We start with a 69-residue minibinder of three helices, set against (R)-2-haloacid dehalogenase from Pseudomonas putida. Every structure and binding effect here is predicted by computation, not measured at the bench.

The target: MNLPDNSIHLQLPRPVCEAIIRPVPEHRADQELSEIYRDLKATFGVPWVGVITQAVAYYRPFFAEAWRRFAPSAKTHFFERASDDIRIRSWELMGQSFVIEGQTDRLREMGYSVREIGQIRAVLDIFDYGNPKYLIFATAIKEGLLSGRTFGGAAGDARCHFPRSPICQIDPIPVMVEEHHAGGTLSQVYADIKQTLQLPFINSDYKAMARWPSYLEQAWGALKPCIDTPAYQAGRFDINARALAALDALPTAYRMSRDDALQAGLSEAQTDELIQVISLFQWMLSGLVLNVTHFKQQALK

The starting binder: GEIESYSDKRFRKKIEQSLDYLRKNKDSKDKNVLKEMDDIKKFLKTRSKTNYPVMKEYKEEIKEILKEI

Predicted structure:
Amino acid sequence: MNLPDNSIHLQLPRPVCEAIIRPVPEHRADQELSEIYRDLKATFGVPWVGVITQAVAYYRPFFAEAWRRFAPSAKTHFFERASDDIRIRSWELMGQSFVIEGQTDRLREMGYSVREIGQIRAVLDIFDYGNPKYLIFATAIKEGLLSGRTFGGAAGDARCHFPRSPICQIDPIPVMVEEHHAGGTLSQVYADIKQTLQLPFINSDYKAMARWPSYLEQAWGALKPCIDTPAYQAGRFDINARALAALDALPTAYRMSRDDALQAGLSEAQTDELIQVISLFQWMLSGLVLNVTHFKQQALK
Amino acid sequence: GEIESYSDKRFRKKIEQSLDYLRKNKDSKDKNVLKEMDDIKKFLKTRSKTNYPVMKEYKEEIKEILKEI
Repeated sequence: MNLPDNSIHLQLPRPVCEAIIRPVPEHRADQELSEIYRDLKATFGVPWVGVITQAVAYYRPFFAEAWRRFAPSAKTHFFERASDDIRIRSWELMGQSFVIEGQTDRLREMGYSVREIGQIRAVLDIFDYGNPKYLIFATAIKEGLLSGRTFGGAAGDARCHFPRSPICQIDPIPVMVEEHHAGGTLSQVYADIKQTLQLPFINSDYKAMARWPSYLEQAWGALKPCIDTPAYQAGRFDINARALAALDALPTAYRMSRDDALQAGLSEAQTDELIQVISLFQWMLSGLVLNVTHFKQQALK
Repeated sequence: GEIESYSDKRFRKKIEQSLDYLRKNKDSKDKNVLKEMDDIKKFLKTRSKTNYPVMKEYKEEIKEILKEI
């Protein structure tokens, strides 16, 4: 897909972020924020609040309004299909670009049971399903703040307005190993992930995989050579282009400009911080989608 | 011993419902139905050749329906 000349929104290099990232985890959320987190999880059909969402929630009046404006589109067949499309495209891209060796036999040799490998696959499914939804939402926030445009809901574009049924059954939240609980080899794997990905945090995906620390080490080692290769970069571009296309076609109009952030209650300084934070997370999420694809293809062969 | 996630179960159900919708409504002239049909066809067409596990199960059925409609 070709995009307009102002395709700065598809930047492949890591954005500059000097802002300190201050995520608000679920257990520290007050009653109002907890209700928003619950609605988001029910709407996306996921059992966890992504670190992107926790980071944006630090800017509470903005986050509350952004979710209010985005949620109607997220409750449609369109949003499900757009998310599925990104997930399946990532599968195609990674399988076409890299020889991804199966890890099932190696995991068995390491002592993992058939049941444990099934649990690993189920955990990967959770993130493989949810990450594209977080990517579209992050892209909406970033693009709204940077461009001030209204996305979707345009006159004559009613093609994807059909709401879906509420999602009634959601996978259980995976067990996660937090950084401060990681010792020994796991701590070294987490450090390598942060250094390689150039991030000051560990995503929930890796924390869930760390329930099986030697599995995470093996899976990360298999993925790492792919990161930042030309094929991987082309994959990021394709995934970002699809997220932007989904944003342009949202069933309900979404706009959260810089002015909207100020009207919601943010200072200019807070809005500048938020733009840096969301830009980093939007950039990171396109890679995370590809990374989980790689892990899933390893685990299924 | 397979553990199937609810997200995979939902995806499988979505594919089946999409195919059923196309079959049920193939001769419709209702504008809203035609819009939904087009959205479903676009979704399925972009994925008709994928190796994605759940989609692979429906690959031939998708090809057949897209030829008819």

The binder lays its first two helices across the target helix running from E80 to E92. Its F11 and F43 provide packing, while its K14, E36 and R47 form salt bridges. To one side, binder Y52 and P53 rest on target W91, and the binder's N-terminal stretch reaches target D125 and Y129. This is our first incumbent, the design to beat.

## Trial 1: E36L/M55A

Binder E36 pairs with target R81 and lies against F162, while binder M55 touches target I88. From the prediction, it seems that this variant binds far less strongly than the incumbent. No reliable pose emerges. Leucine cannot form a salt bridge and alanine offers less packing, so either substitution could be responsible.

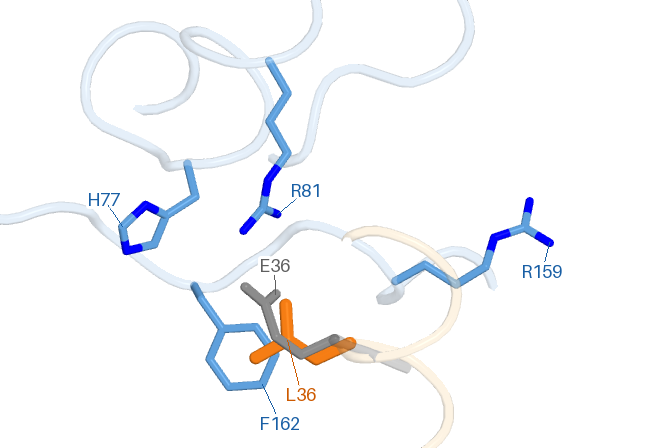
E36L, overlaid on the earlier pose, near target H77, R81, R159 and F162, with the old side chain gray, the new one orange and target residues blue. These views use one predicted model apiece and draw its polar contacts as dashes; the text goes by what most predictions agree on, which may be fewer bonds.

## Trial 2: F11V/F43D/R47L

Binder F11 covers target D84 and I88, F43 covers R81 and D84, and R47 pairs with D85. Swapping these in is expected to leave a much weaker binder. Its placement becomes uncertain, plausibly because two rings and a salt bridge disappear while a negative charge arrives near target D84.

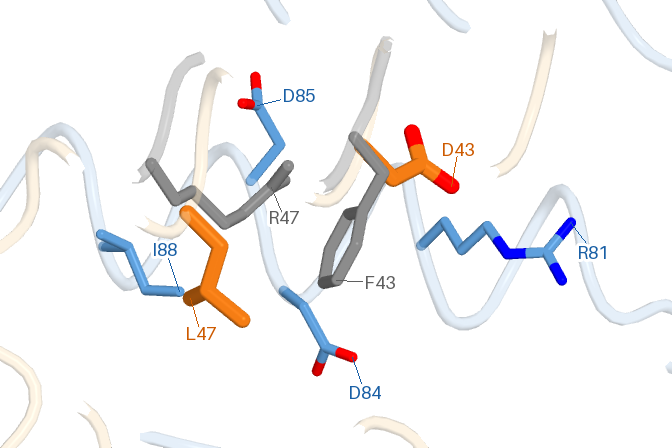
R47L and F43D, overlaid on the earlier pose, with target R81, D84, D85 and I88.

## Trial 3: E36R/N51E

Here we reverse the charge facing target R81 and change binder N51, which only grazes target W91. When this is modeled, the complex is greatly destabilized. There are no trustworthy contacts to inspect, but repulsion between the two arginines is a reasonable suspect.

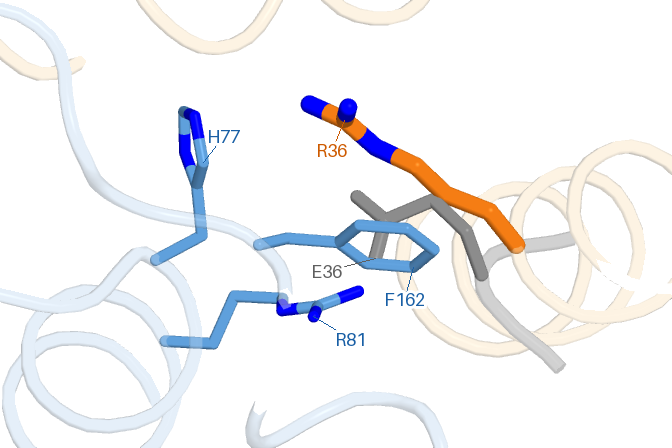
E36R with target H77, R81 and F162.

## Trial 4: R10W/F11L/E36N

Binder R10 hydrogen-bonds to the target backbone at G45 and Q169. It changes along with the ring on target I88 and the partner of target R81. The predicted complex is far looser than the incumbent's. With no dependable pose, we cannot separate added bulk, altered packing and lost charge.

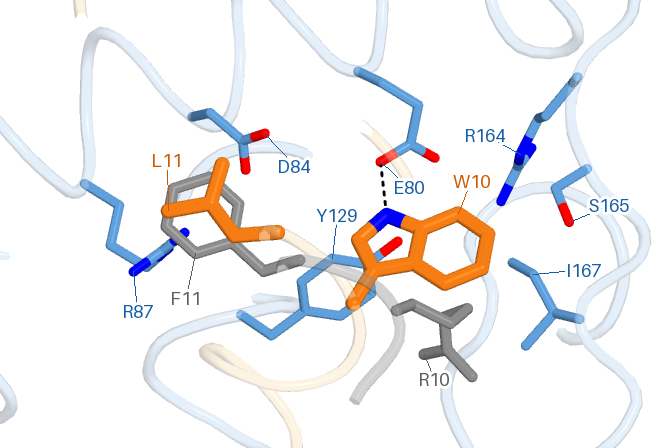
R10W and F11L with target E80, D84, R87, Y129, R164, S165 and I167.

## Trial 5: R10K/F11Y

These substitutions keep a positive charge by target Y129 and a ring by D84 and I88. It seems from the modeling that the variant binds much less strongly. It finds no convincing position, so the contacts offer no explanation.

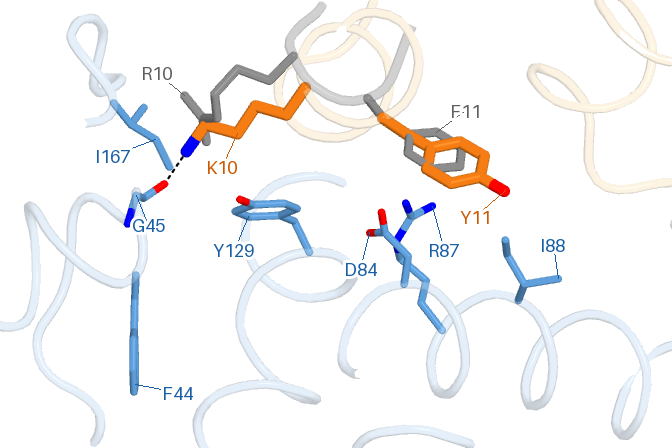
R10K and F11Y with target G45, D84, I88, Y129 and I167.

## Trial 6: S5R/R47W/N51W

Binder S5 hydrogen-bonds to target D125, R47 pairs with D85, and N51 brushes W91. Bringing in these larger side chains is predicted to weaken binding sharply. The pose is unresolved; crowding or the lost salt bridge may be to blame.

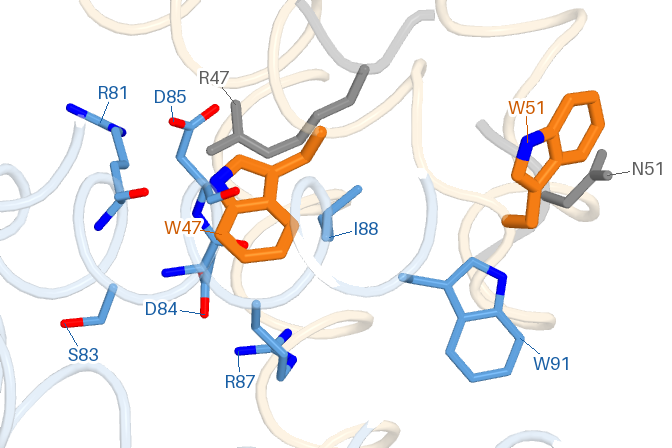
R47W and N51W, overlaid on the earlier pose, with target D84, D85, I88 and W91.

## Trial 7: K14L/K31P

Binder K14 forms salt bridges with target E80 and D84, while binder K31 makes no lasting contact. When this pair is modeled, the complex is greatly stabilized, and the variant becomes the incumbent.

Binder L14 nestles against target H77, E80, R81 and D84, with a backbone hydrogen bond to H77. The pose shifts, and binder Y6 trades its bond to target D171 for bonds to G45 and D125. Why might leucine suit such charged company? Charged side chains have carbon stems, which can form a nonpolar seat. P31 has no steady partner on the target, though it could contribute by shaping the binder.

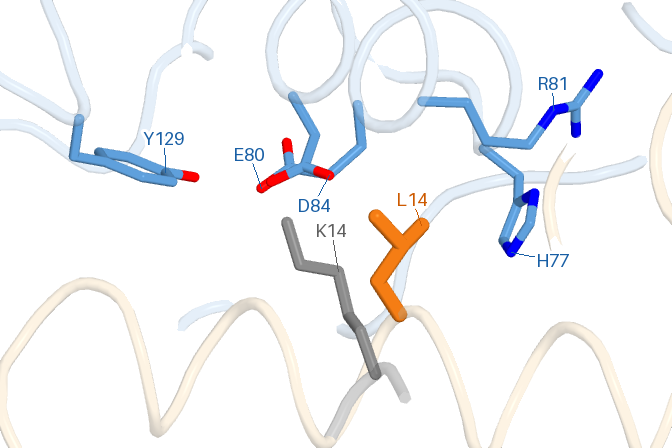
K14L with target H77, E80, R81, D84 and Y129.

## Trial 8: R10S/N32S/T50I

Binder R10 now contacts target Y129 and Q169, N32 bonds to the backbone of G156, and T50 skims I88 and E92. The computed complex is likely about as tight as the incumbent's, so the incumbent stays.

Binder S10 hydrogen-bonds to target E80 and Y129, S32 bonds to the backbone of G156 and A158, and I50 meets I88. Binder Y52 loses its bond to target R87. Gains and losses may cancel, and arginine at position 10 appears replaceable in this combination.

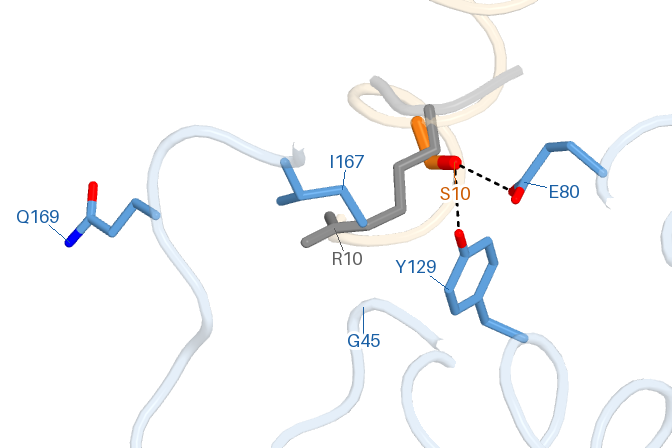
R10S with target G45, E80, Y129, I167 and Q169.

## Trial 9: R10Q/E36R

We remove the charge beside target Y129 and reverse the one paired with target R81. The prediction suggests that this variant binds far less strongly, with no settled pose. E36R is shared with trial 3, which strengthens the suspicion of repulsion from target R81 and nearby R159.

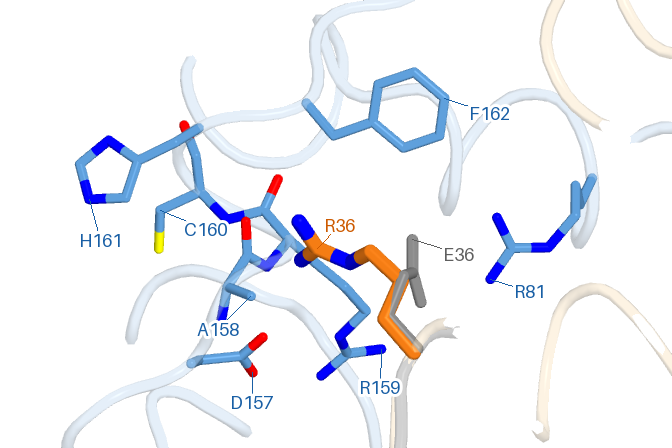
E36R, overlaid on the earlier pose, with target R81, A158, R159 and F162.

## Trial 10: L14M/Q17R/V33K

Binder L14 occupies its seat on the target helix, Q17 contacts target H77 and the F162 to S165 loop, and V33 just reaches A158. Swapping these in is expected to give a stronger binder, and we carry all three forward.

Binder M14 packs on the same neighbors as leucine, R17 bonds to the backbone of target P163 and R164, and K33 has no persistent contact. Elsewhere, target R87 gains a hydrogen bond from binder S7 and a salt bridge from D8. Flexible methionine and long arginine may let the first helix settle better, but we cannot divide the credit.

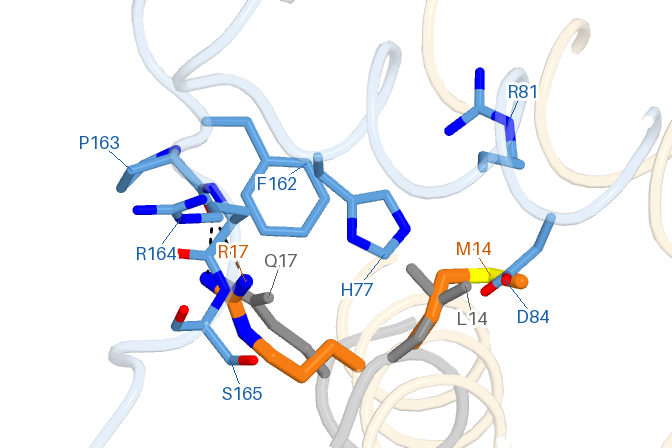
Q17R and L14M with target H77, R81, D84 and F162 through S165.

## Trial 11: R10L/E36K/F43Y

Binder R10 now pairs with target E80, E36 still pairs with R81, and F43 rests on R81 and D85. When these substitutions are modeled, the complex is severely destabilized. No clear arrangement remains. Both salt bridges become impossible, and lysine probably repels target R81.

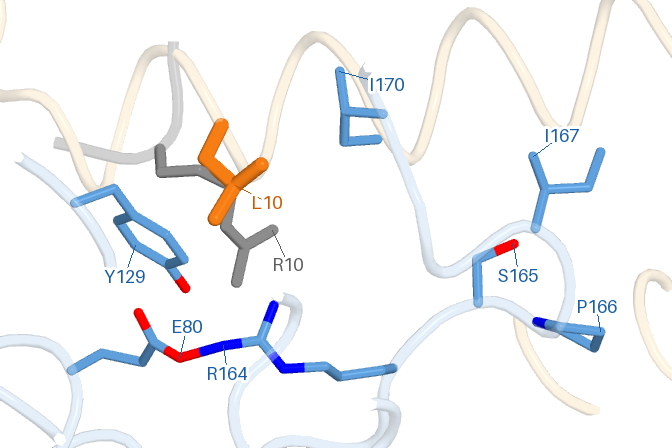
R10L with target E80, Y129, R164, S165, P166 and I167.

## Trial 12: E36D/F43L

Both binder residues touch target R81; the acid gets shorter and the ring becomes a branched chain. The predicted complex is much looser than the incumbent's.

The binder shifts. Its D36 touches target R159 but loses R81 and F162, while its L43 keeps R81 and loses D85. Charge alone may be insufficient without glutamate's reach, although the missing ring could matter too.

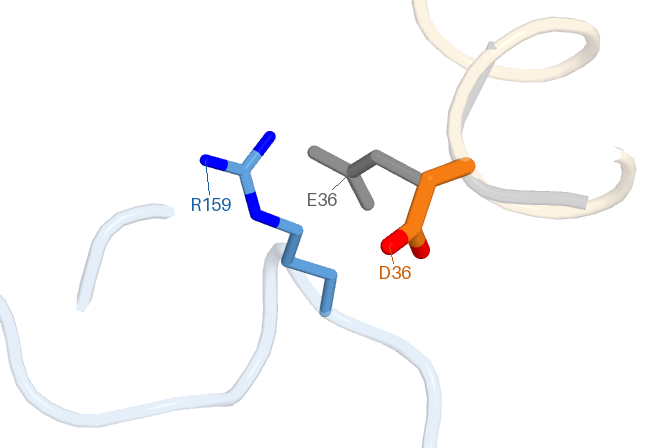
E36D with target R159, the old binder overlaid on the new pose.

## Trial 13: K13L/Y52L

Binder K13 hardly meets target S165, whereas Y52 bonds to target R87 and leans on I88 and W91. In the model, this variant seems to bind far less strongly.

L13 makes no regular contact, and L52 retains only I88. Binder R17 also loses its bonds to the target backbone. Losing tyrosine's ring and hydroxyl is a plausible cause, though it is not isolated here.

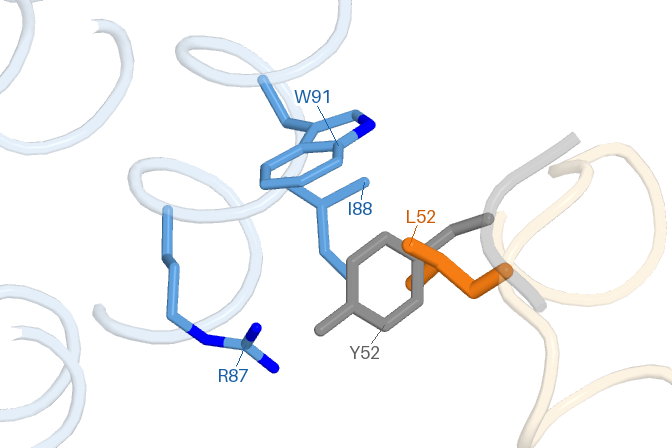
Y52L with target R87, I88 and W91.

## Trial 14: S7A/S18D/Y52F

Three binder hydroxyls are in play: S7 bonds to target R87, D125 and K296, S18 to H77, and Y52 to R87. Replacing them is predicted to leave a much weaker binder.

A7 keeps its backbone bond to D125 and F52 keeps its packing, but their side-chain hydrogen bonds vanish. D18 gains a salt bridge with target R81, while binder R17 lets go of the target loop and approaches that same positive charge. The new bridge apparently cannot repay these costs.

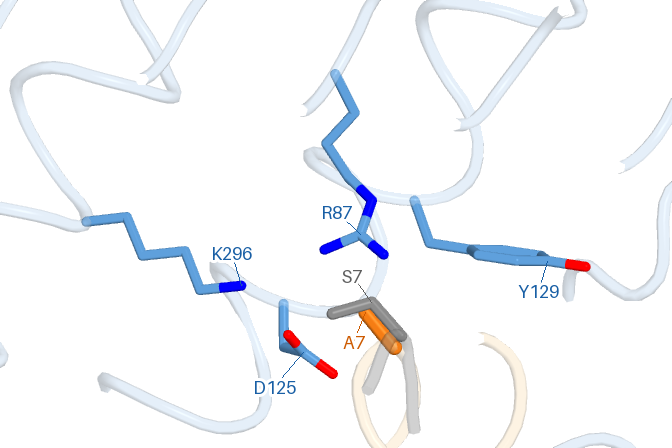
S7A with target R87, D125, Y129 and K296.

## Trial 15: Y21L/Y52E

Binder Y21 lies on target F162, and Y52 on I88 and W91. When this pair is modeled, the complex is strongly destabilized. We get no credible pose, perhaps because two aromatic contacts go and a charge faces a nonpolar patch.

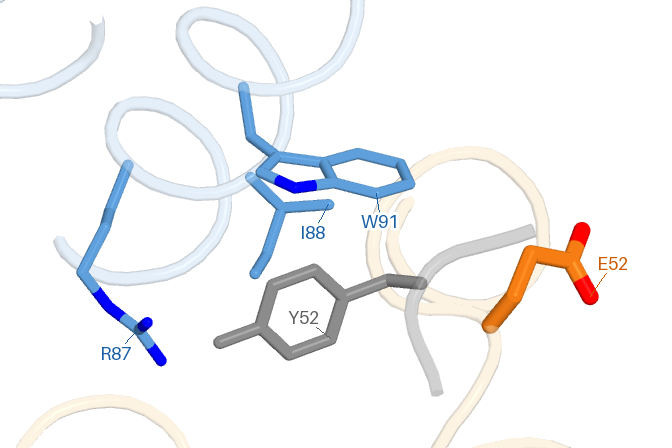
Y52E, overlaid on the earlier pose, with target R87, I88 and W91.

## Trial 16: S5D/R17Q

Binder S5 bonds to target D125, and R17 to the backbone of target P163 and R164. The computed complex is likely far looser than the incumbent's.

D5 puts its negative charge beside D125. Q17 keeps the P163 bond and exchanges R164 for H77. Repulsion between the acids is a likely contributor, but the return to glutamine may also cost something.

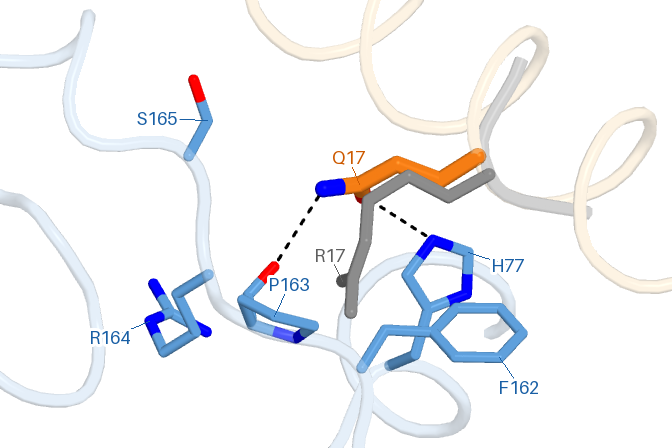
R17Q with target H77 and F162 through S165.

## What this target wants

The best predicted binder comes from trial 10. It differs from the start by K14M/Q17R/K31P/V33K and is expected to bind far more strongly, through a confidently modeled interface.

Its sequence: GEIESYSDKRFRKMIERSLDYLRKNKDSKDPNKLKEMDDIKKFLKTRSKTNYPVMKEYKEEIKEILKEI

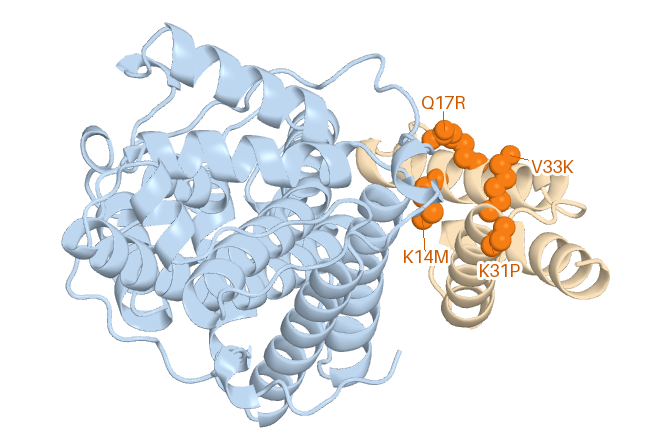
The final complex, with the target pale blue, the binder pale orange and side chains that differ from the start as orange spheres.

The predictions favor a nonpolar side chain, leucine or methionine, at binder position 14, against target H77, E80, R81 and D84. Around it, they favor keeping binder F11 and F43 for packing, E36 for target R81, and R47 for target D85. At the edges, they favor binder Y52 with both ring and hydroxyl, serines at 5 and 7 near target D125, and R17 along the target's P163 loop. Binder position 10 accepts serine in at least one combination.

They disfavor shortening, neutralizing or reversing binder E36, stripping away interface rings, and placing an acid beside target D125. Because every trial changes several residues, these preferences remain inferences, best supported where the pattern repeats, at binder E36 and Y52.